# Editing an antibody Fv against a SnoaL-like protein

The target was a SnoaL-like domain-containing protein from Actinomycetes. The site combined a short stretch of helix, nearby loops and strand residues, and the end of the chain.

Target sequence: MTTTVTARTLTDLYAQVQHFYAHQMQALDGLRFEDYAATFTEDGTFQHSPDAEPARTRPGIVRELVEFHKRFENDPVRRRHWFNHIALEPQEDGSVRSTVYALVVTVRPGGKPEIAPSCVVHDVLEVVGDQVLTRSRLVTHDQMF

Starting Fv: VH: QVQLQESGPGLVKPSETLSLTCTVSGFSATLIIIHWVRQAPGKGLEWLGVINTKEETGYNTPFTSRLTISVDTSKNQFSLKLSSVTAADTAVYYCARQQDKVLDHWGQGTLVTVSS VL: EIVLTQSPDFQSVTPKEKVTITCRASQSVHHELHWYQQKPDQSPKLLIKHGNILQSGIPSRFSGSGSGTDFTLTINSLEAEDAATYYCQQSEELPWTFGQGTKLEIK

Backbone model:
């Protein structure tokens, strides 16, 4: 039996996923960690670098983000996650593998934009009708060994 | 819990190759990034190099011609080889795990003395 | 290569006093500056990561501050067991580098 996902167009899936990422990244950039974690499956994982332990479940993801952002307590920054060159690969089980080039543009008060970091994001997405959820996310950093 | 243990000969003759292993227990070597750091007696810490989970290596500049870091995943062991040693290579050698860009677990260290 | 310069090299301190150790980087390391404690004949032990984050299991009398090029390790109310050599280390870029160390002794 052939699924409608494989028979439809990658174009429709791409538009759906791109809109999803826009909202997901705006939640993260706005420091709305509960809203960000809600875009993951209940048992979803978020691994912000290959050498970090994956955060698991929505509450675990929120805790990971709170802990990570402690480093900015006395360093006011505005960070924006730009997801570009999204490549989607539908899987036989109905999930979608997504590979993304990501740029985090960081600006300090009165300063110039800086790219820090440049990343590749490896997602597994669950797509059910109009809903997209992130099952797992692994971020690799281009400057990190 | 991750445990790291260095082992190798305590004495190496000048011009020969120093060869050490770092045995990993409690975790798979395929999932761990290992750094090597040494400390000459009474001196500070010196970073030697790293091997990541893709077996890619990076070496400190003075050692690029003499140092080889490798992994044997079937033995859950990392190896360090330093060729053409001199008395200046006498040190305690450590392996350490990278977690979130820090060295959070260190082996106990092993002293290697380079002497005739 | 990023050079880390610690100050002081050595300090003799009375118990219960506050100790401050500084680390200056030759270029920005952002938040990728970490502090280790090494007691005689022991491996280094991670204290503070990413400038100001206390490692699990480390006493709260230890704290870190700073970002960019200037960093500080503070020990509030020094204990006798804190006699050790302290190193800063950067992981902003390869090669990773350490400061020269600060040795603390108890008077």
């Amino acid at each position: 039996m052939t699924t409608t996902v494989t028979a439809r167009t990658l174009t429709d899936l791409y538009a759906q996923v791109q809109h999803f990422y826009a909202h997901q990244m705006q939640a993260l950039d706005g420091l709305r960690f509960e809203d960000y974690a809600a875009t993951f499956t209940e048992d979803g994982t978020f691994q912000h670098s290959p050498d970090a332990e994956p955060a698991r479940t929505r509450p675990g993801i929120v805790r990971e983000l709170v802990e990570f952002h402690k480093r900015f307590e006395n360093d006011p920054v505005r960070r924006r996650h730009w997801f570009n060159h999204i490549a989607l690969e539908p899987q036989e089980d109905g999930s979608v593998r997504s590979t993304v080039y990501a740029l985090v543009v960081t600006v300090r008060p009165g300063g110039k934009p800086e790219i820090a970091p440049s990343c590749v994001v490896h997602d597994v997405l669950e797509v059910v009708g109009d809903q997209v959820l992130t099952r797992s996310r692994l971020v690799t950093h281009d400057q990190m060994f | 819990q991750v445990q790291l243990q260095e082992s190798g000969p305590g004495l190496v003759k000048p011009s020969e190759t120093l060869s050490l292993t770092c045995t990993v227990s409690g975790f798979s070597a395929t999932l761990i990034i290992i750094h090597w750091v040494r400390q000459a007696p009474g001196k500070g810490l010196e970073w030697l190099g790293v091997i990541n989970t893709k077996e890619e290596t990076g070496y400190n500049t003075p050692f690029t011609s003499r140092l080889t870091i490798s992994v044997d995943t079937s033995k859950n062991q990392f190896s360090l080889k330093l060729s053409s040693v001199t008395a200046a290579d006498t040190a305690v050698y450590y392996c350490a795990r990278q977690q979130d860009k820090v060295l959070d677990h260190w082996g106990q260290g092993t002293l290697v003395t380079v002497s005739s | 290569e990023i050079v880390l310069t610690q100050s002081p090299d050595f300090q003799s301190v009375t118990p219960k006093e506050k100790v401050t150790i500084t680390c200056r980087a030759s270029q920005s390391v952002h938040h990728e500056l970490h502090w280790y404690q090494q007691k005689p004949d022991q491996s280094p032990k991670l204290l503070i990561k990413h400038g100001n984050i206390l490692q699990s299991g480390i006493p709260s009398r230890f704290s870190g501050s700073g970002s960019g090029t200037d960093f500080t390790l503070t020990i509030n109310s020094l204990e006798a067991e804190d006699a050790a050599t302290y190193y800063c280390q950067q992981s902003e870029e390869l090669p990773w580098t350490f400061g020269q160390g600060t040795k603390l002794e108890i008077k």

Numbering runs sequentially along each chain, without an antibody scheme. All structures and outcomes here were computed, and none was tested experimentally.

In the starting model, VH met target Asp51, Met144 and Phe145. VL lay against target Arg71 and Phe72 in the helix and also reached Asp75, Glu114 and Phe145.

## 1. Phenylalanine in place of VH Asp100

Asp100, in CDR-H3, hydrogen-bonded through its backbone to target Asp51, although this brought two negative charges close together. With phenylalanine, computed binding went down sharply, and the starting design was kept. The mutant could not be placed reliably on the target. Any relief of repulsion was probably outweighed by the bulk of a ring in this polar spot.

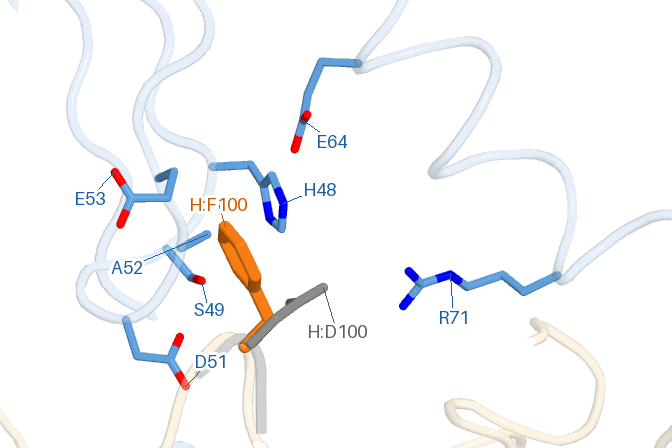
Phenylalanine (orange) in place of VH Asp100 (gray), laid onto the earlier pose, with target residues including Asp51 and Arg71 in blue. In every panel, a dashed line is a polar contact in that particular model; a bond that most other predictions lack is treated as absent in the text.

## 2. Lysine in place of VL His31

His31, in CDR-L1, rested on target Arg71 and Phe72 and hydrogen-bonded to Asp75 and the Arg71 backbone. Lysine was predicted to be severely damaging. No trustworthy arrangement of the complex emerged. Lysine might pair with an aspartate, but it presumably could not reproduce the ring's packing, and target Arg71 may have repelled it.

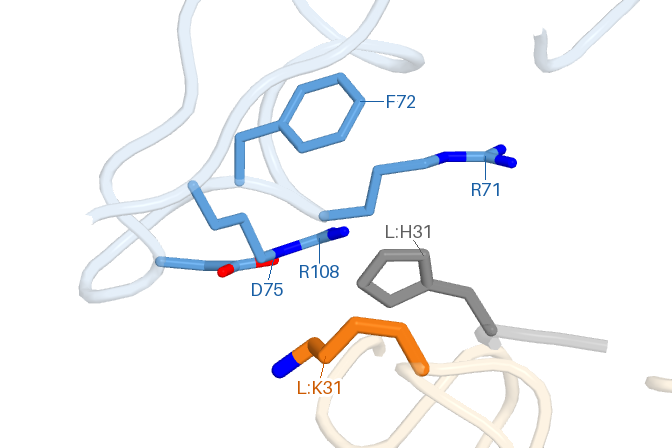
Lysine in place of VL His31, with target Arg71, Phe72 and Asp75.

## 3. Histidine in place of VL Asn52

This CDR-L2 asparagine only grazed target Lys70, Arg71 and Glu73. The histidine mutant was far superior by the score and became the best design so far.

His52 hydrogen-bonded to the backbone of target Lys70 and lay against Glu73, suggesting that the larger side chain bridged a gap to the helix. VH contacts shifted too. Asp100 gained a salt bridge to target Arg71, while VH Asn52 bonded to the backbone of target Met144 and VH Glu56 packed against that residue. Target Asp51 lost its hydrogen bond to VH Gln98 and its backbone-to-backbone bond with VH Asp100, but the two aspartates' charges were no longer close. Trading repulsion for attraction probably contributed.

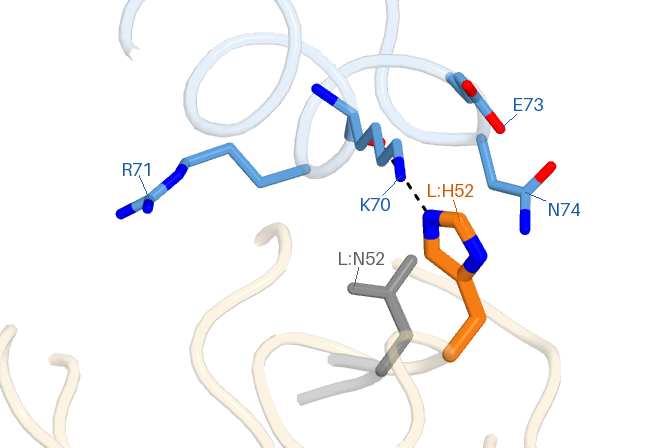
Histidine in place of VL Asn52, with target Lys70, Arg71 and Glu73.

## 4. Glycine in place of VH Asn52

In CDR-H2, Asn52 now bonded to the backbone of target Met144 and leaned on Phe145. Glycine was predicted to be tolerated, but brought no clear gain and was not adopted. Only a faint contact with Phe145 remained, so the asparagine's interactions appeared dispensable.

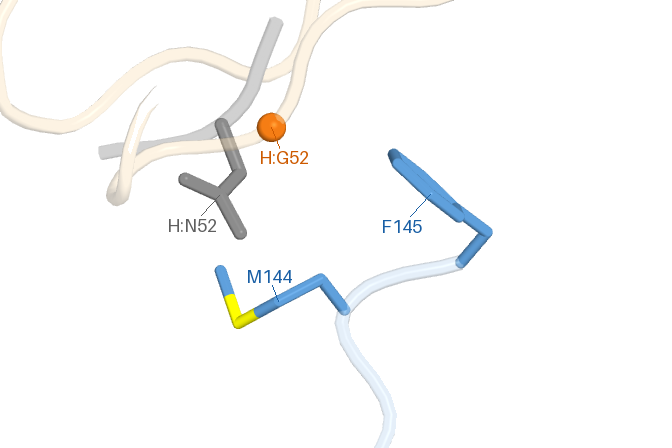
Glycine in place of VH Asn52, with target Met144 and Phe145.

## 5. Leucine in place of VL His52

His52 held the backbone of target Lys70 and touched Glu73. Computed binding fell steeply with leucine, and the binder's position became uncertain. Leucine's side chain cannot form hydrogen bonds, so bulk alone seemed insufficient beside this charged stretch of helix.

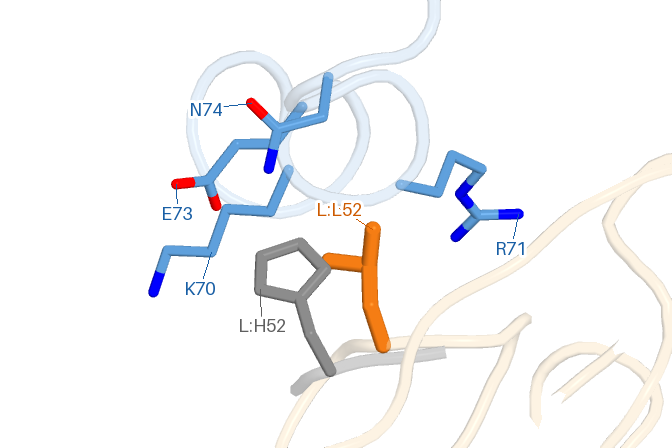
Leucine in place of VL His52, with target Lys70 and Glu73.

## 6. Tyrosine in place of VL His31

In the best design so far, His31 nestled against target Arg71, Phe72 and Asp75, with hydrogen bonds to Asp75. Tyrosine was expected to hurt badly. It yielded no dependable pose. Although aromatic and able to hydrogen-bond, it may have been too long for a space that suited histidine, as lysine may have been.

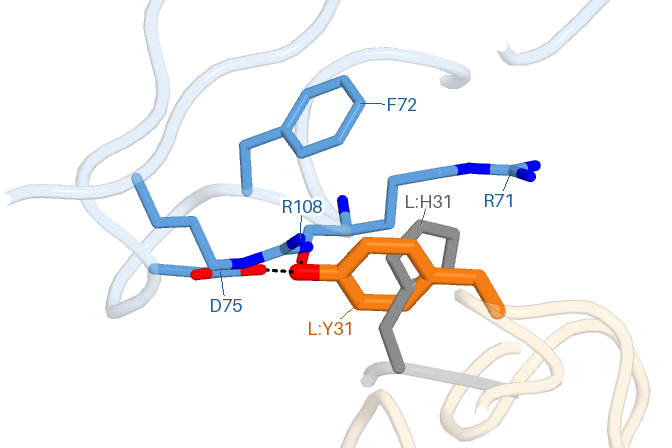
Tyrosine in place of VL His31, with target Arg71, Phe72 and Asp75.

## 7. Lysine in place of VH Gln99

Gln99, in CDR-H3, brushed target Asp51 and Ala52. Lysine left computed binding about level, and glutamine stayed. The new residue merely skimmed Asp51 without forming a salt bridge, which probably explained why a complementary charge added nothing.

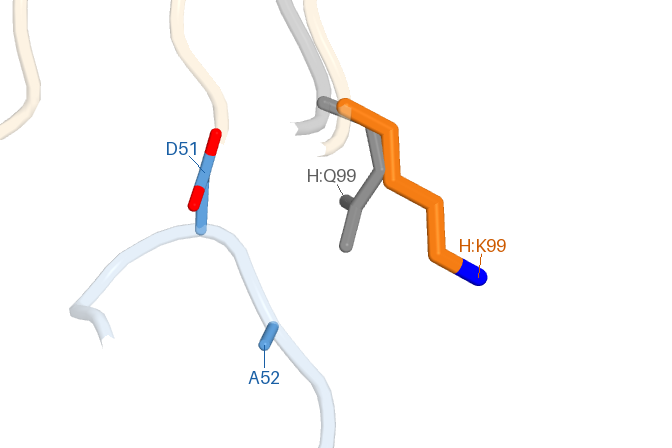
Lysine in place of VH Gln99, with target Asp51 and Ala52.

## 8. Tyrosine in place of VH Asn52

The asparagine contacted target Phe145 and the Met144 backbone. By the score, the tyrosine mutant was far inferior to the best design so far. Its placement was unreliable. Since glycine had been tolerated, crowding by the large ring was a likelier cause than the loss of asparagine's hydrogen bond.

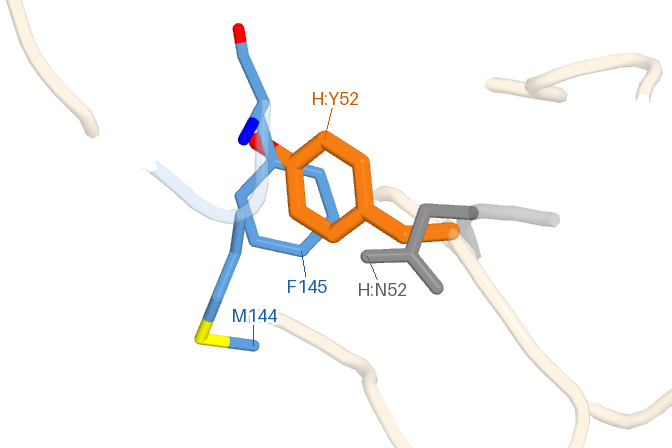
Tyrosine in place of VH Asn52, laid onto the earlier pose, with target Met144 and Phe145.

## 9. Phenylalanine in place of VH Lys101

By this stage, Lys101 in CDR-H3 made only a glancing contact with target Phe145. The edit was predicted to be highly damaging, and no convincing complex resulted. That slight contact did not explain the loss; an effect on loop shape was one possibility.

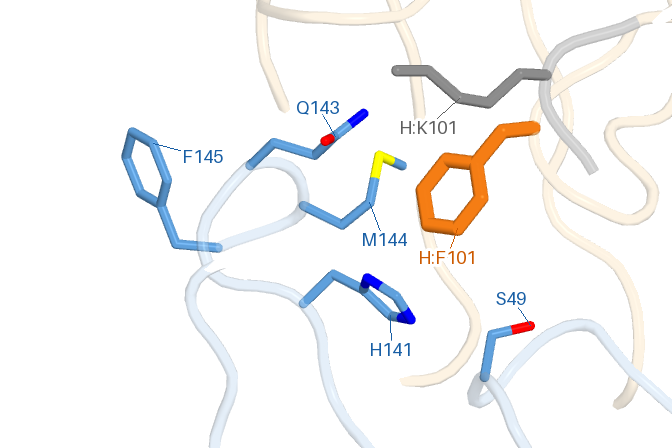
Phenylalanine in place of VH Lys101, with target Gln143, Met144 and Phe145.

## 10. Tyrosine in place of VL His30

His30, in CDR-L1, lay against target Arg108. Computed binding went down with tyrosine. The new ring still met Arg108, but VL His31 stopped packing against target Asp75, and VL His52 exchanged its packing on target Glu73 for a hydrogen bond. The larger ring may have nudged these histidines out of position.

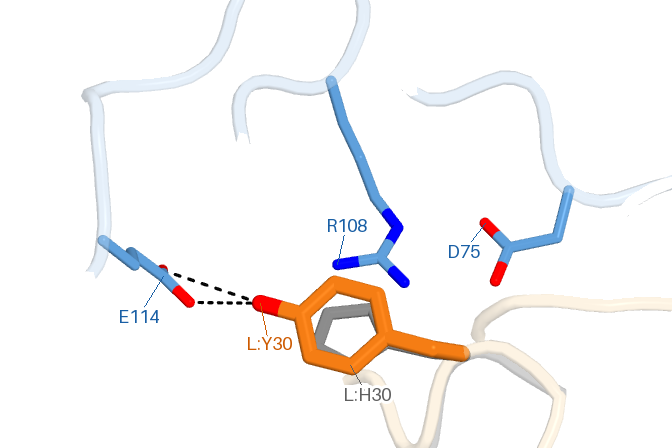
Tyrosine in place of VL His30, with target Asp75, Arg108 and Glu114.

## 11. Asparagine in place of VL His30

The same histidine, resting on target Arg108, was replaced with a smaller polar residue. This mutant was inferior by the score. Asparagine hydrogen-bonded to Arg108 instead of packing against it, and VL Ser67 lost its packing on target Asn74. Taken with tyrosine, this suggested that histidine's size and shape mattered.

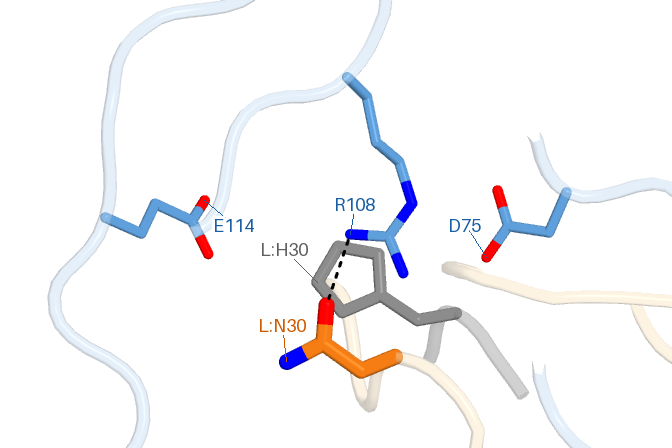
Asparagine in place of VL His30, with target Asp75, Arg108 and Glu114.

## 12. Isoleucine in place of VL Leu94

Leu94, in CDR-L3, made a hydrophobic contact with target Phe145. Isoleucine was predicted to be tolerated, with little change, and was not carried forward. It kept that contact, although VL Ser67 no longer packed against target Asn74. Either aliphatic shape apparently suited the ring.

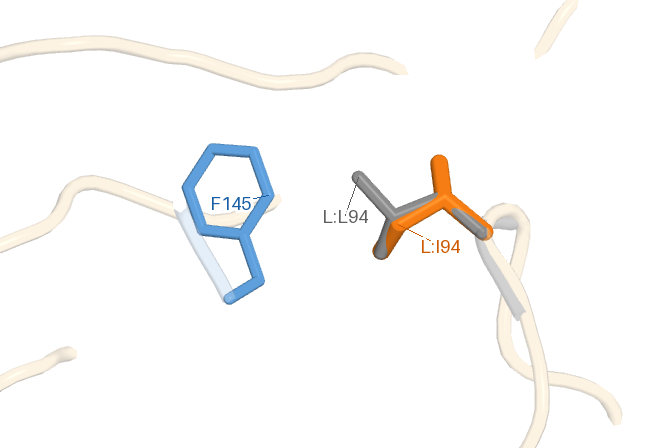
Isoleucine in place of VL Leu94, with target Phe145.

## 13. Glycine in place of VH Ala29

Ala29, in CDR-H1, had no consistent contact with the target. Computed binding went up with glycine, making this mutant the best design so far.

Gly29 itself scarcely reached target Pro50, but VH Thr30 and Leu31 gained backbone-to-backbone hydrogen bonds with that proline, and VH Ser28 bonded to target Glu53. The packing of VL Ser67 on target Asn74 was lost. Glycine permits backbone angles that alanine disfavors, which probably let the loop settle against the target.

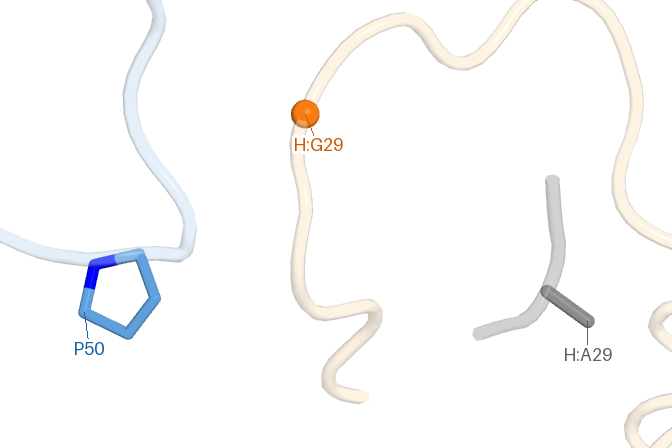
Glycine in place of VH Ala29, with the old binder laid onto the new pose and target Pro50 shown.

## 14. Threonine in place of VH Ile51

Ile51, in CDR-H2, was only marginally in touch with target Phe145. Threonine was expected neither to help nor to hurt, and isoleucine was retained. The contact stayed marginal, suggesting that this side chain contributed little to the interface.

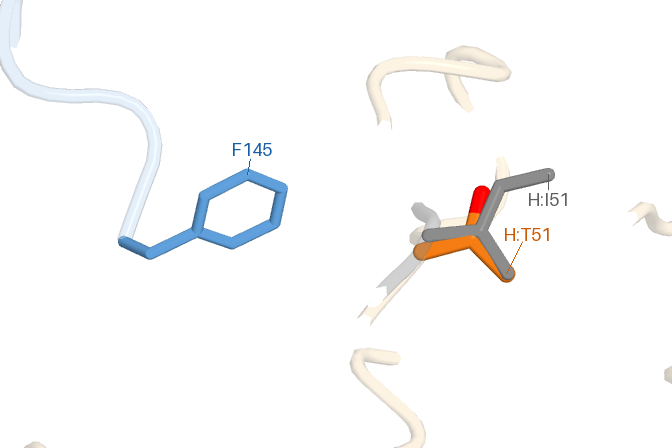
Threonine in place of VH Ile51, with target Phe145.

## The final design and what the predictions favored

The best design overall carried histidine in place of VL Asn52 and glycine in place of VH Ala29. It was far superior to the start by the score, and its interface was predicted with confidence.

Final Fv: VH: QVQLQESGPGLVKPSETLSLTCTVSGFSGTLIIIHWVRQAPGKGLEWLGVINTKEETGYNTPFTSRLTISVDTSKNQFSLKLSSVTAADTAVYYCARQQDKVLDHWGQGTLVTVSS VL: EIVLTQSPDFQSVTPKEKVTITCRASQSVHHELHWYQQKPDQSPKLLIKHGHILQSGIPSRFSGSGSGTDFTLTINSLEAEDAATYYCQQSEELPWTFGQGTKLEIK

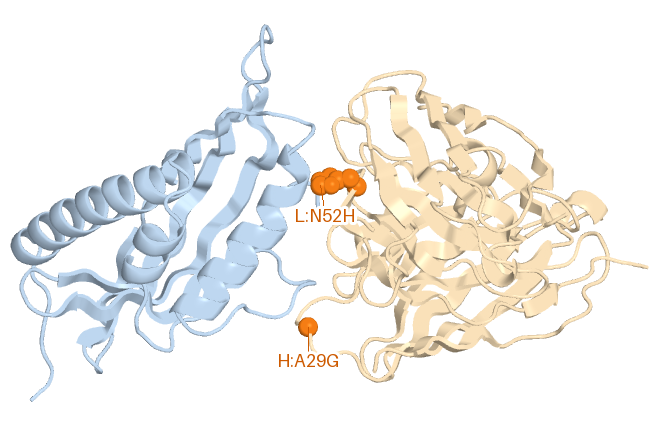
The final complex, with the target in pale blue, the binder in pale orange and the edited positions as orange spheres.

Around the target's helix, the predictions favored compact polar rings on VL: His52 at target Lys70 and Glu73, His31 at Arg71, Phe72 and Asp75, and His30 at nearby Arg108. Target Arg71 was also held by VL His50, which was never varied, and by the negative charge of VH Asp100. At target Pro50, they favored backbone hydrogen bonds from CDR-H1, apparently enabled by glycine at VH 29.

Target Phe145 sat against VH Ile33, Val50 and Asn52, a largely aliphatic surface where position 52 appeared to need a small residue. The predictions argued against large aromatics at VH 52, 100 and 101, leucine at VL 52, lysine or tyrosine at VL 31 and, less strongly, tyrosine or asparagine at VL 30.